Target, a cupin domain protein of the (S)-ureidoglycine aminohydrolase type from Alphaproteobacteria: MTNLLAIDANPSMEPELGSPRPERVIEGDPKNKSWDIEATADNKVTSGVWEVEPGAWNVVKDSWEFMTIISGHSELIEDGGETIVLKPGISCVMRPGFRGVWRVHETTRKFWVIYDADALPANAAG

Starting binder, a nanobody (VHH), numbered sequentially along its chain: QVQLVESGGGLVQAGGSLRLSCAASGITVSTYQMAWYRQDPGKQRALVARIGKDGTLNYDDSVKGRFTISRDNAKNTVHLQMNSLKPEDTAVYYCNARNPLMGDNYWGQGTQVTVSS

Modelled complex:
């Protein structure tokens, strides 16, 4: 039993395959791979590795996320706001309420950590 | 199209039991955080029970030992077994499917649970 975990940028486990919901896709077919590696017992903090192919989609966040770009080239464009160029070594935070576009020029891989306080979005309805 | 359809709500006397079901389509329940929330009039929805992708279970303190969330991957359904019901459990219960990494957050229409004294 240990209280230390290393997360490899190239995990050996099989990834979960996915893509943005079709109604959010703007360009291309930005398929993704997700490696969910760490979760606290209450699942409020989760982390892992994620990778996406070229394309673009509308991003909506209702949780707090810190991410560090491992490889690739993309842009994160906040609605009505700034654009951040995502390249190896760049870290950024997407706060709850972030809305924008992720445009991927070259397959982009990241480390990510999400804190999820179980807050509902103000306008959430299924 | 993603749909979450709740069933199993109704009127029950205190001390009784209900089993809520959530049938999912357009998603695979094993790849989402699945949860039950309740909503009291004039309040925001509050977490009742959650089952993570890894099977980890989380319960609100008020329902621990009385409610059990479970997932049936073969039927693509999630359940909430509600035992030893109290009048305070009266609320609309909603099924929720979330993927915080991708920003997916889906809700069902809700099912009314009414517990009479």

The site on the target combined nonpolar residues (Pro20, Trp50, Trp112, Ile114), acidic ones (Glu16, Asp36, Asp42, Asp62, Asp116, Asp118) and two arginines, Arg21 and Arg24. The binder met it with all three CDRs and part of its framework. Every structure and outcome here was computed, and no affinity was measured. Each candidate was built on the incumbent, the best design up to that point, and compared with it.

Swapping in D104E was predicted to make the nanobody a stronger binder. In CDR3, Asp104 had packed against the target's Arg21 and formed a salt bridge with its Arg24. The longer glutamate kept only the packing, and the binder's Tyr106 also lost its hydrogen bond and packing with Arg21. These losses did not explain the gain. The candidate became the incumbent.

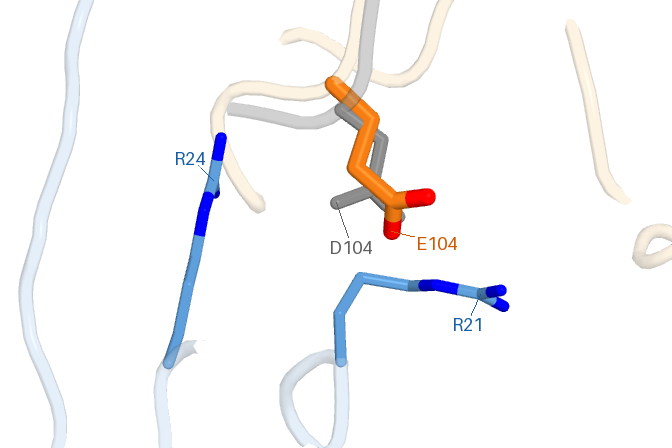
D104E beside the target's Arg21 and Arg24, with the old side chain in gray, the new one in orange and target residues in blue. In every panel, a dashed line is a polar contact in that particular model; the description keeps to bonds found in a majority of the models.

The G26S/N105P variant showed far poorer predicted binding. In CDR1, Ser26 lost the backbone hydrogen bond that glycine had made to the target's Arg21. In CDR3, Pro105 could not replace asparagine's hydrogen bond to the target's Asp62. The pose shifted, and although Glu104 gained contacts, the binder's Arg50 and Asn58 let go of the target's Asp42. Proline may have distorted the loop, but the two mutations were not separated. Neither was kept.

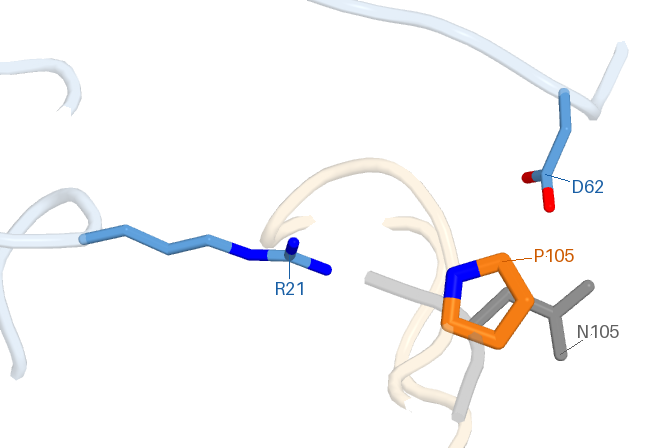
N105P with the target's Arg21 and Asp62.

Next to the incumbent, T31K/P100Y was modelled as binding worse. Lys31 in CDR1 packed against the target's Glu16 just as threonine had. Tyr100 in CDR3 kept proline's contacts with the target's Lys61, Ile114 and Asp116, adding packing on Ser63 and a hydrogen bond to Asp116. Meanwhile the binder's Arg50 moved its salt bridge from the target's Asp118 to Asp116. That rearrangement, or the loss of proline's rigidity, may have outweighed the additions. The pair was dropped.

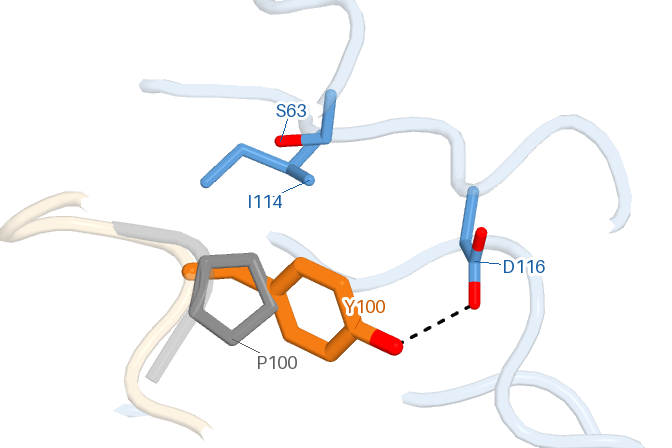
P100Y with the target's Ser63, Ile114 and Asp116.

Introducing D54N left an about equally good binder in the prediction. Asp54 in CDR2 had only grazed the target's Ala39, and asparagine grazed Ala39 and Asn43. The charge apparently mattered little this far out on the rim, and Asp54 stayed.

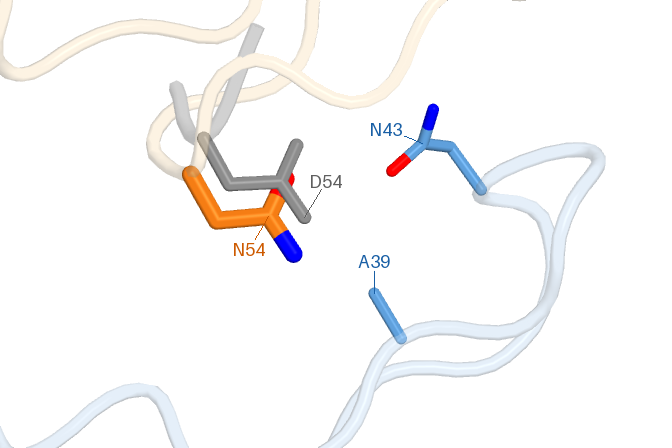
D54N with the target's Ala39 and Asn43.

The R50V variant showed poorer computed binding. Arg50 in CDR2 had hydrogen-bonded to the backbone of the target's Asp42 and formed a salt bridge with its Asp118. Valine, short and nonpolar, could do neither and only brushed the target's Asn43, while the binder's Asn58 lost its packing on Asp42. This acidic patch seemed to want a long, positive partner, and the mutation was discarded.

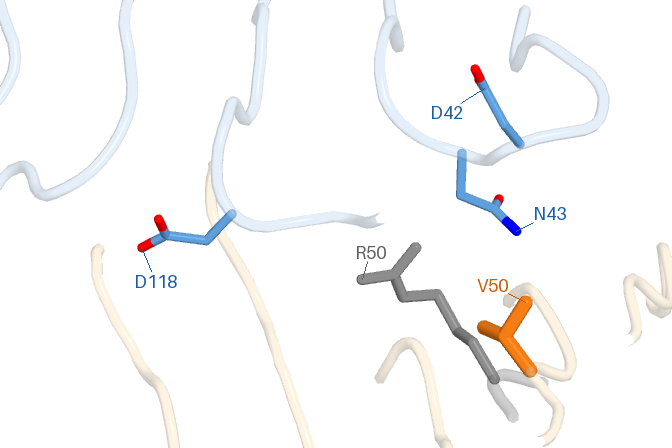
R50V with the target's Asp42, Asn43 and Asp118.

Compared with the incumbent, R50K was predicted to bind better. Lysine preserved both the bond to the backbone of the target's Asp42 and the salt bridge with Asp118. In addition, the binder's framework Tyr37 gained a hydrogen bond to the Asp118 backbone. The compact amine may have let the surfaces settle closer than the broad guanidinium group allowed. Lys50 was carried forward.

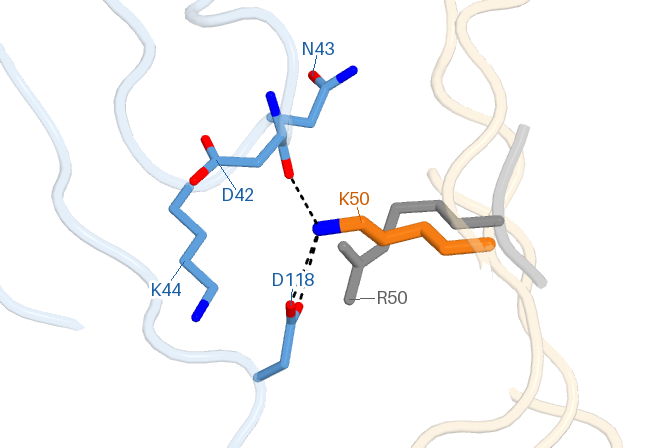
R50K with the target's Asp42, Asn43, Lys44 and Asp118.

With L101I swapped in, the binder was expected to be about as strong as before. Both side chains at this CDR3 position packed against the target's Trp50, Trp112 and Ile114, and Ile101 also showed a backbone hydrogen bond to its Lys61. The hydrophobic patch appeared to accept either branching pattern. Leu101 remained.

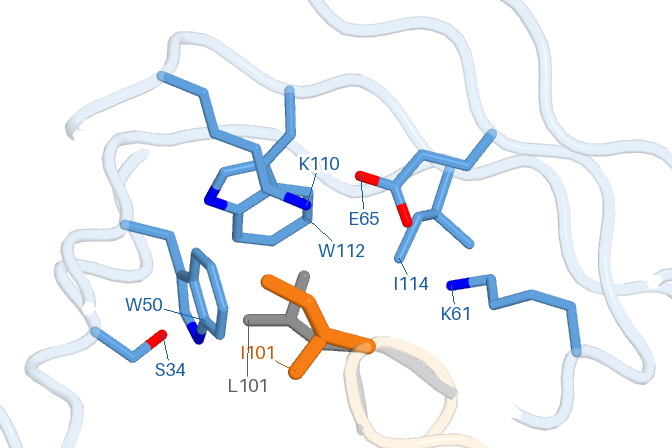
L101I among the target's Ser34, Trp50, Lys61, Glu65, Lys110, Trp112 and Ile114.

The P100D variant showed far poorer predicted binding. Pro100 had packed on the target's Ile114 and made a backbone hydrogen bond to its Lys61. With aspartate, the complex could not be placed reliably, so no new contacts could be read. A carboxylate next to nonpolar Ile114 and acidic Asp116 was plausibly unfavorable, and the loop had also lost proline's constraint. Pro100 was retained.

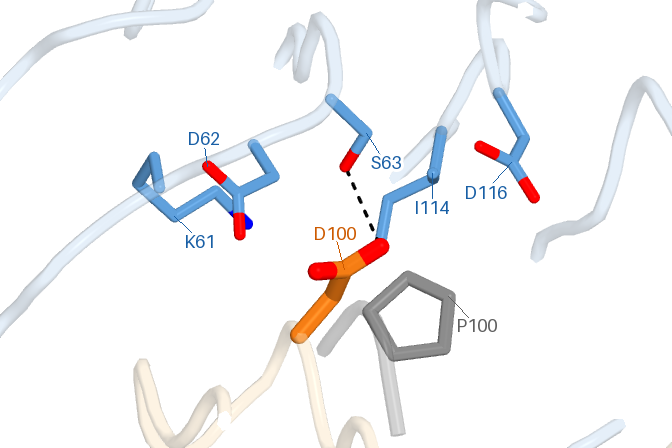
P100D with the target's Lys61, Asp62, Ser63, Ile114 and Asp116.

Against the incumbent, T31R/G52S bound better in the model. Thr31 had merely packed on the target's Glu16, whereas arginine added a salt bridge to it and a hydrogen bond to the backbone of the target's Leu17. Lysine had made neither at this position. In CDR2, Ser52 turned glycine's slight contact with the target's Asn43 into a hydrogen bond. Either could have contributed, and both entered the incumbent.

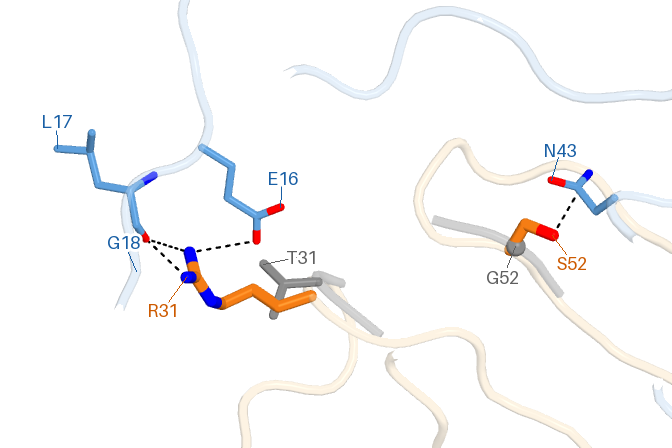
T31R/G52S with the target's Glu16, Leu17, Gly18 and Asn43.

Reverting with K50R gave a weaker predicted binder. Arginine still reached the backbone of the target's Asp42 and paired with Asp118, but lacked the packing on Asp118 that lysine now showed. Lysine had thus been favored in two backgrounds, which suggested that fit mattered here as well as charge. Lys50 stayed.

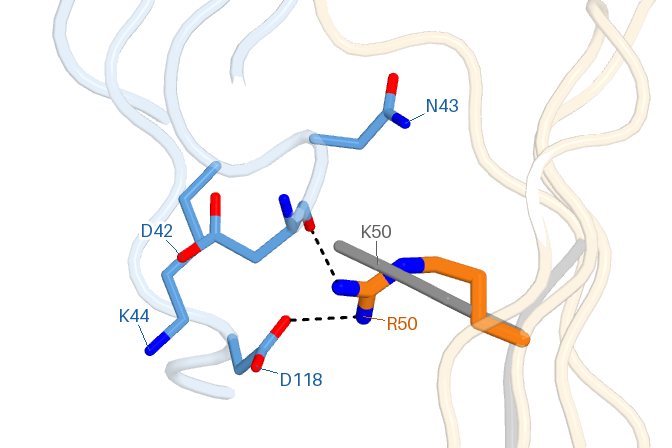
K50R with the target's Asp42, Asn43, Lys44 and Asp118.

The N105K variant showed essentially unchanged computed binding. Asparagine's hydrogen bond to the target's Asp62 gave way to packing and a salt bridge with the same residue. The ion pair may have gained little net of the cost of desolvating and ordering a lysine. It was not adopted.

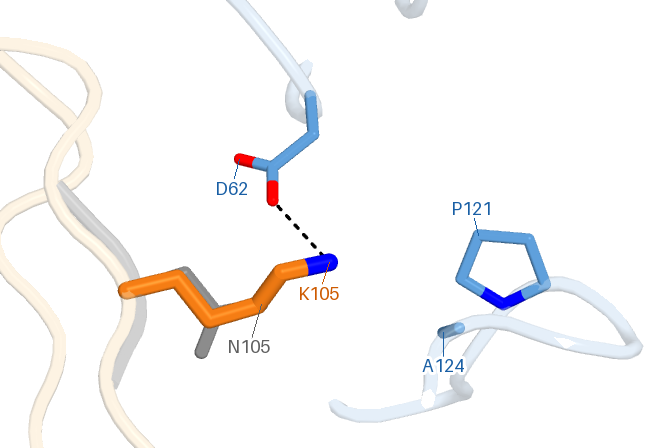
N105K with the target's Asp62, Pro121 and Ala124.

Relative to the incumbent, G26Y/K50Y was predicted to bind far worse. Tyr26 kept the backbone hydrogen bond to the target's Arg21. Tyr50, however, gave up lysine's contacts with the target's Asp42 and Asp118, instead packing on and hydrogen-bonding to Asn43. The pose shifted, and the binder's Tyr37, Ser52 and Asn58 lost contacts too. Given the valine result, losing Lys50 was the likelier cause, though it was not isolated. Both mutations were dropped.

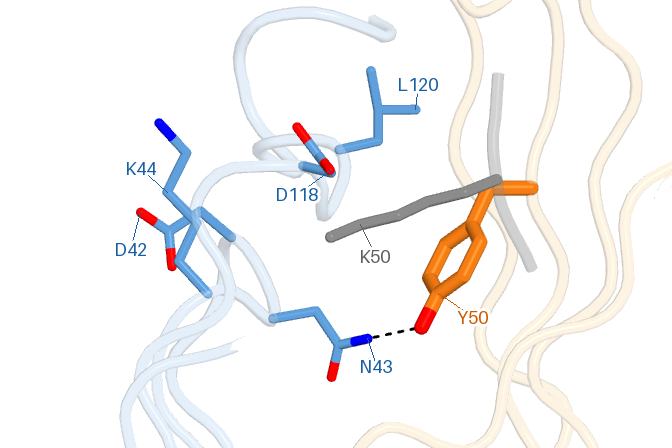
K50Y with the target's Asp42, Asn43, Lys44, Asp118 and Leu120.

Swapping in T56N/N105D left the modelled binding about as strong. Position 56 in CDR2 barely met the target with either side chain. Asp105 lost the hydrogen bond to the target's Asp62, as like charges would suggest, and only skimmed its Pro121. The binder's Arg98 gained a bond to the Asp62 backbone, and its Gln33 replaced Ser52 as partner to the target's Asn43. Such exchanges may have offset the losses. The incumbent stood.

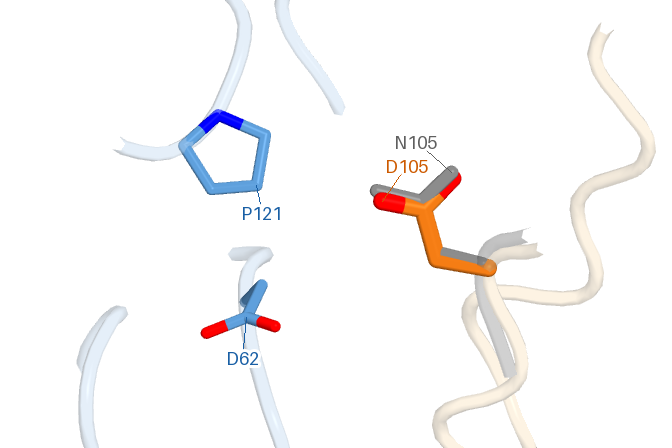
N105D with the target's Asp62 and Pro121.

The R98N/G103R variant showed far poorer predicted binding. In CDR3, Arg98 had formed salt bridges with the target's Asp62 and Asp116, and the Gly103 backbone had bonded to its Arg24. The variant yielded no trustworthy pose. Asparagine removed the charge facing two carboxylates, while Arg103 would have brought bulk and like charge near Arg24. Either might have been responsible, and neither was kept.

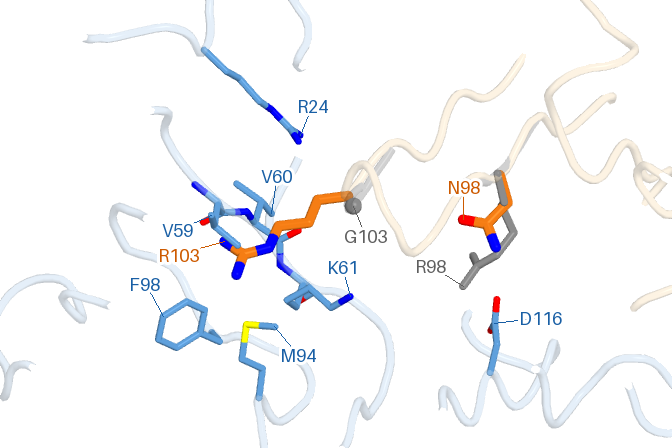
R98N/G103R laid onto the earlier design's pose, with the target's Arg24, Val59, Val60, Lys61, Met94, Phe98 and Asp116.

Next to the incumbent, Y106W was computed to bind about equally well. Tyr106, at the end of CDR3, now only brushed the target's Arg21. The larger indole packed on Arg21 and the target's Gly126, but the binder's Gly26 lost its bond to Arg21. The changes may have cancelled, and tryptophan was not taken forward.

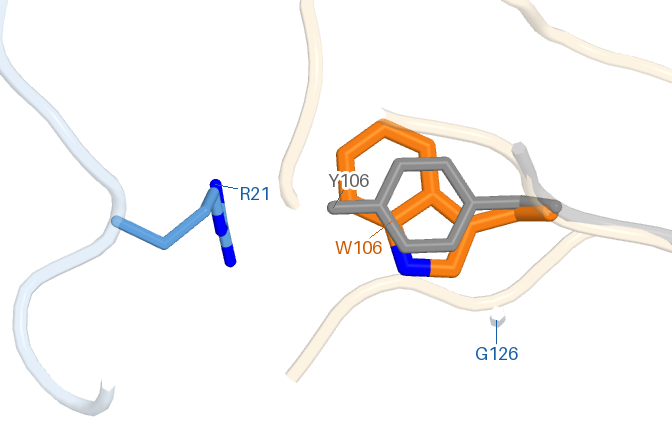
Y106W with the target's Arg21 and Gly126.

Putting in G26E left predicted strength about the same. Glutamate kept the backbone hydrogen bond to the target's Arg21 and added a salt bridge to it, while the binder's Leu101 lost a backbone bond to the target's Lys61. An ion pair at the edge of the site was probably worth little. Gly26 remained.

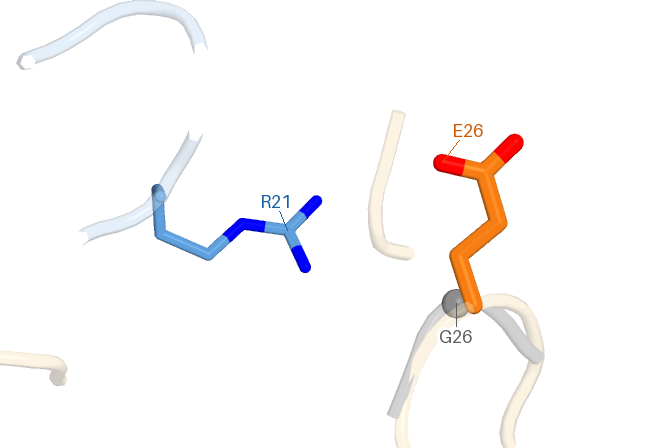
G26E with the target's Arg21.

The Y106F variant showed no clear change in modelled binding. Phenylalanine grazed the target's Arg21 as tyrosine had, and the binder's framework Arg45 picked up packing on the target's Ala125. The hydroxyl seemed dispensable, but removing it brought no advantage, so Tyr106 stayed.

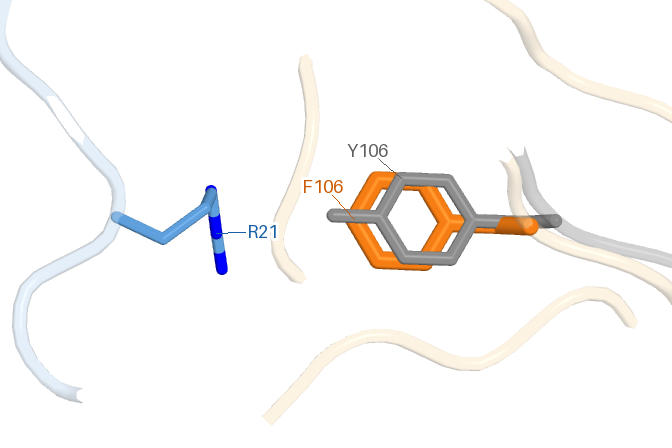
Y106F with the target's Arg21.

Set against the incumbent, S52A was predicted to bind about as well. Alanine lost serine's hydrogen bond to the target's Asn43, and the binder's Gln33 supplied one instead. This hinted that Arg31 had carried more of the T31R/G52S gain, although Gln33 may have masked the serine's value. Ser52 was kept.

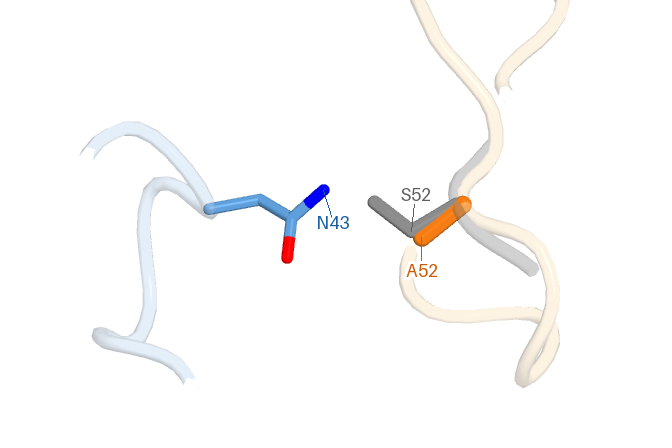
S52A with the target's Asn43.

The best design overall carried T31R/R50K/G52S/D104E. It had a confidently modelled interface and was predicted to bind far better than the starting nanobody.

Final sequence: QVQLVESGGGLVQAGGSLRLSCAASGITVSRYQMAWYRQDPGKQRALVAKISKDGTLNYDDSVKGRFTISRDNAKNTVHLQMNSLKPEDTAVYYCNARNPLMGENYWGQGTQVTVSS

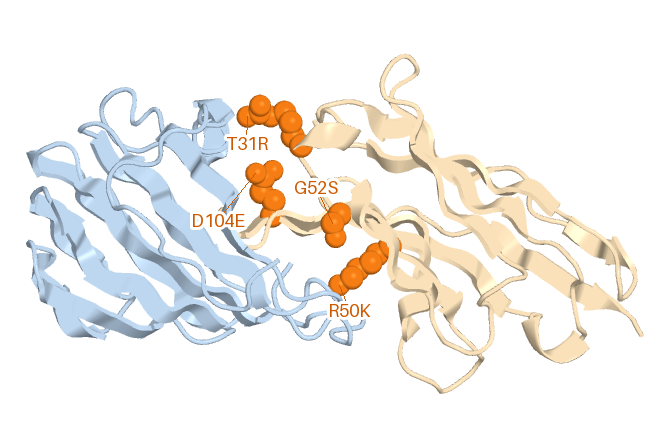
The whole final complex, with the target in pale blue, the binder in pale orange and the side chains that differ from the start as orange spheres.

For this target, the predictions favored a hydrophobic CDR3 tip flanked by well-fitted positive side chains. At the tip, the binder's Pro100, leucine or isoleucine at 101, and Met102 covered the target's Pro20, Trp50, Trp112 and Ile114, with backbone bonds from this stretch and Gly103 to the target's Lys61 and Arg24. Around it, the best-supported preference was lysine at binder position 50, facing the target's Asp42 and Asp118. The binder's Arg31 and Lys53 met the target's Glu16, and its Arg98 bridged the target's Asp62 and Asp116, though none of these three was tested alone. Glutamate was preferred to aspartate at 104, for reasons the contacts did not reveal.

The predictions argued against aspartate at binder position 100 and against valine or even arginine in place of Lys50. Tyrosine at 50 or 100, proline at 105 and R98N/G103R were also suspect, but appeared only in paired mutations. Binder positions 26, 52, 54, 56, 105 and 106 each tolerated some substitution, and extra salt bridges or packing at 26, 105 and 106 brought no clear predicted gain.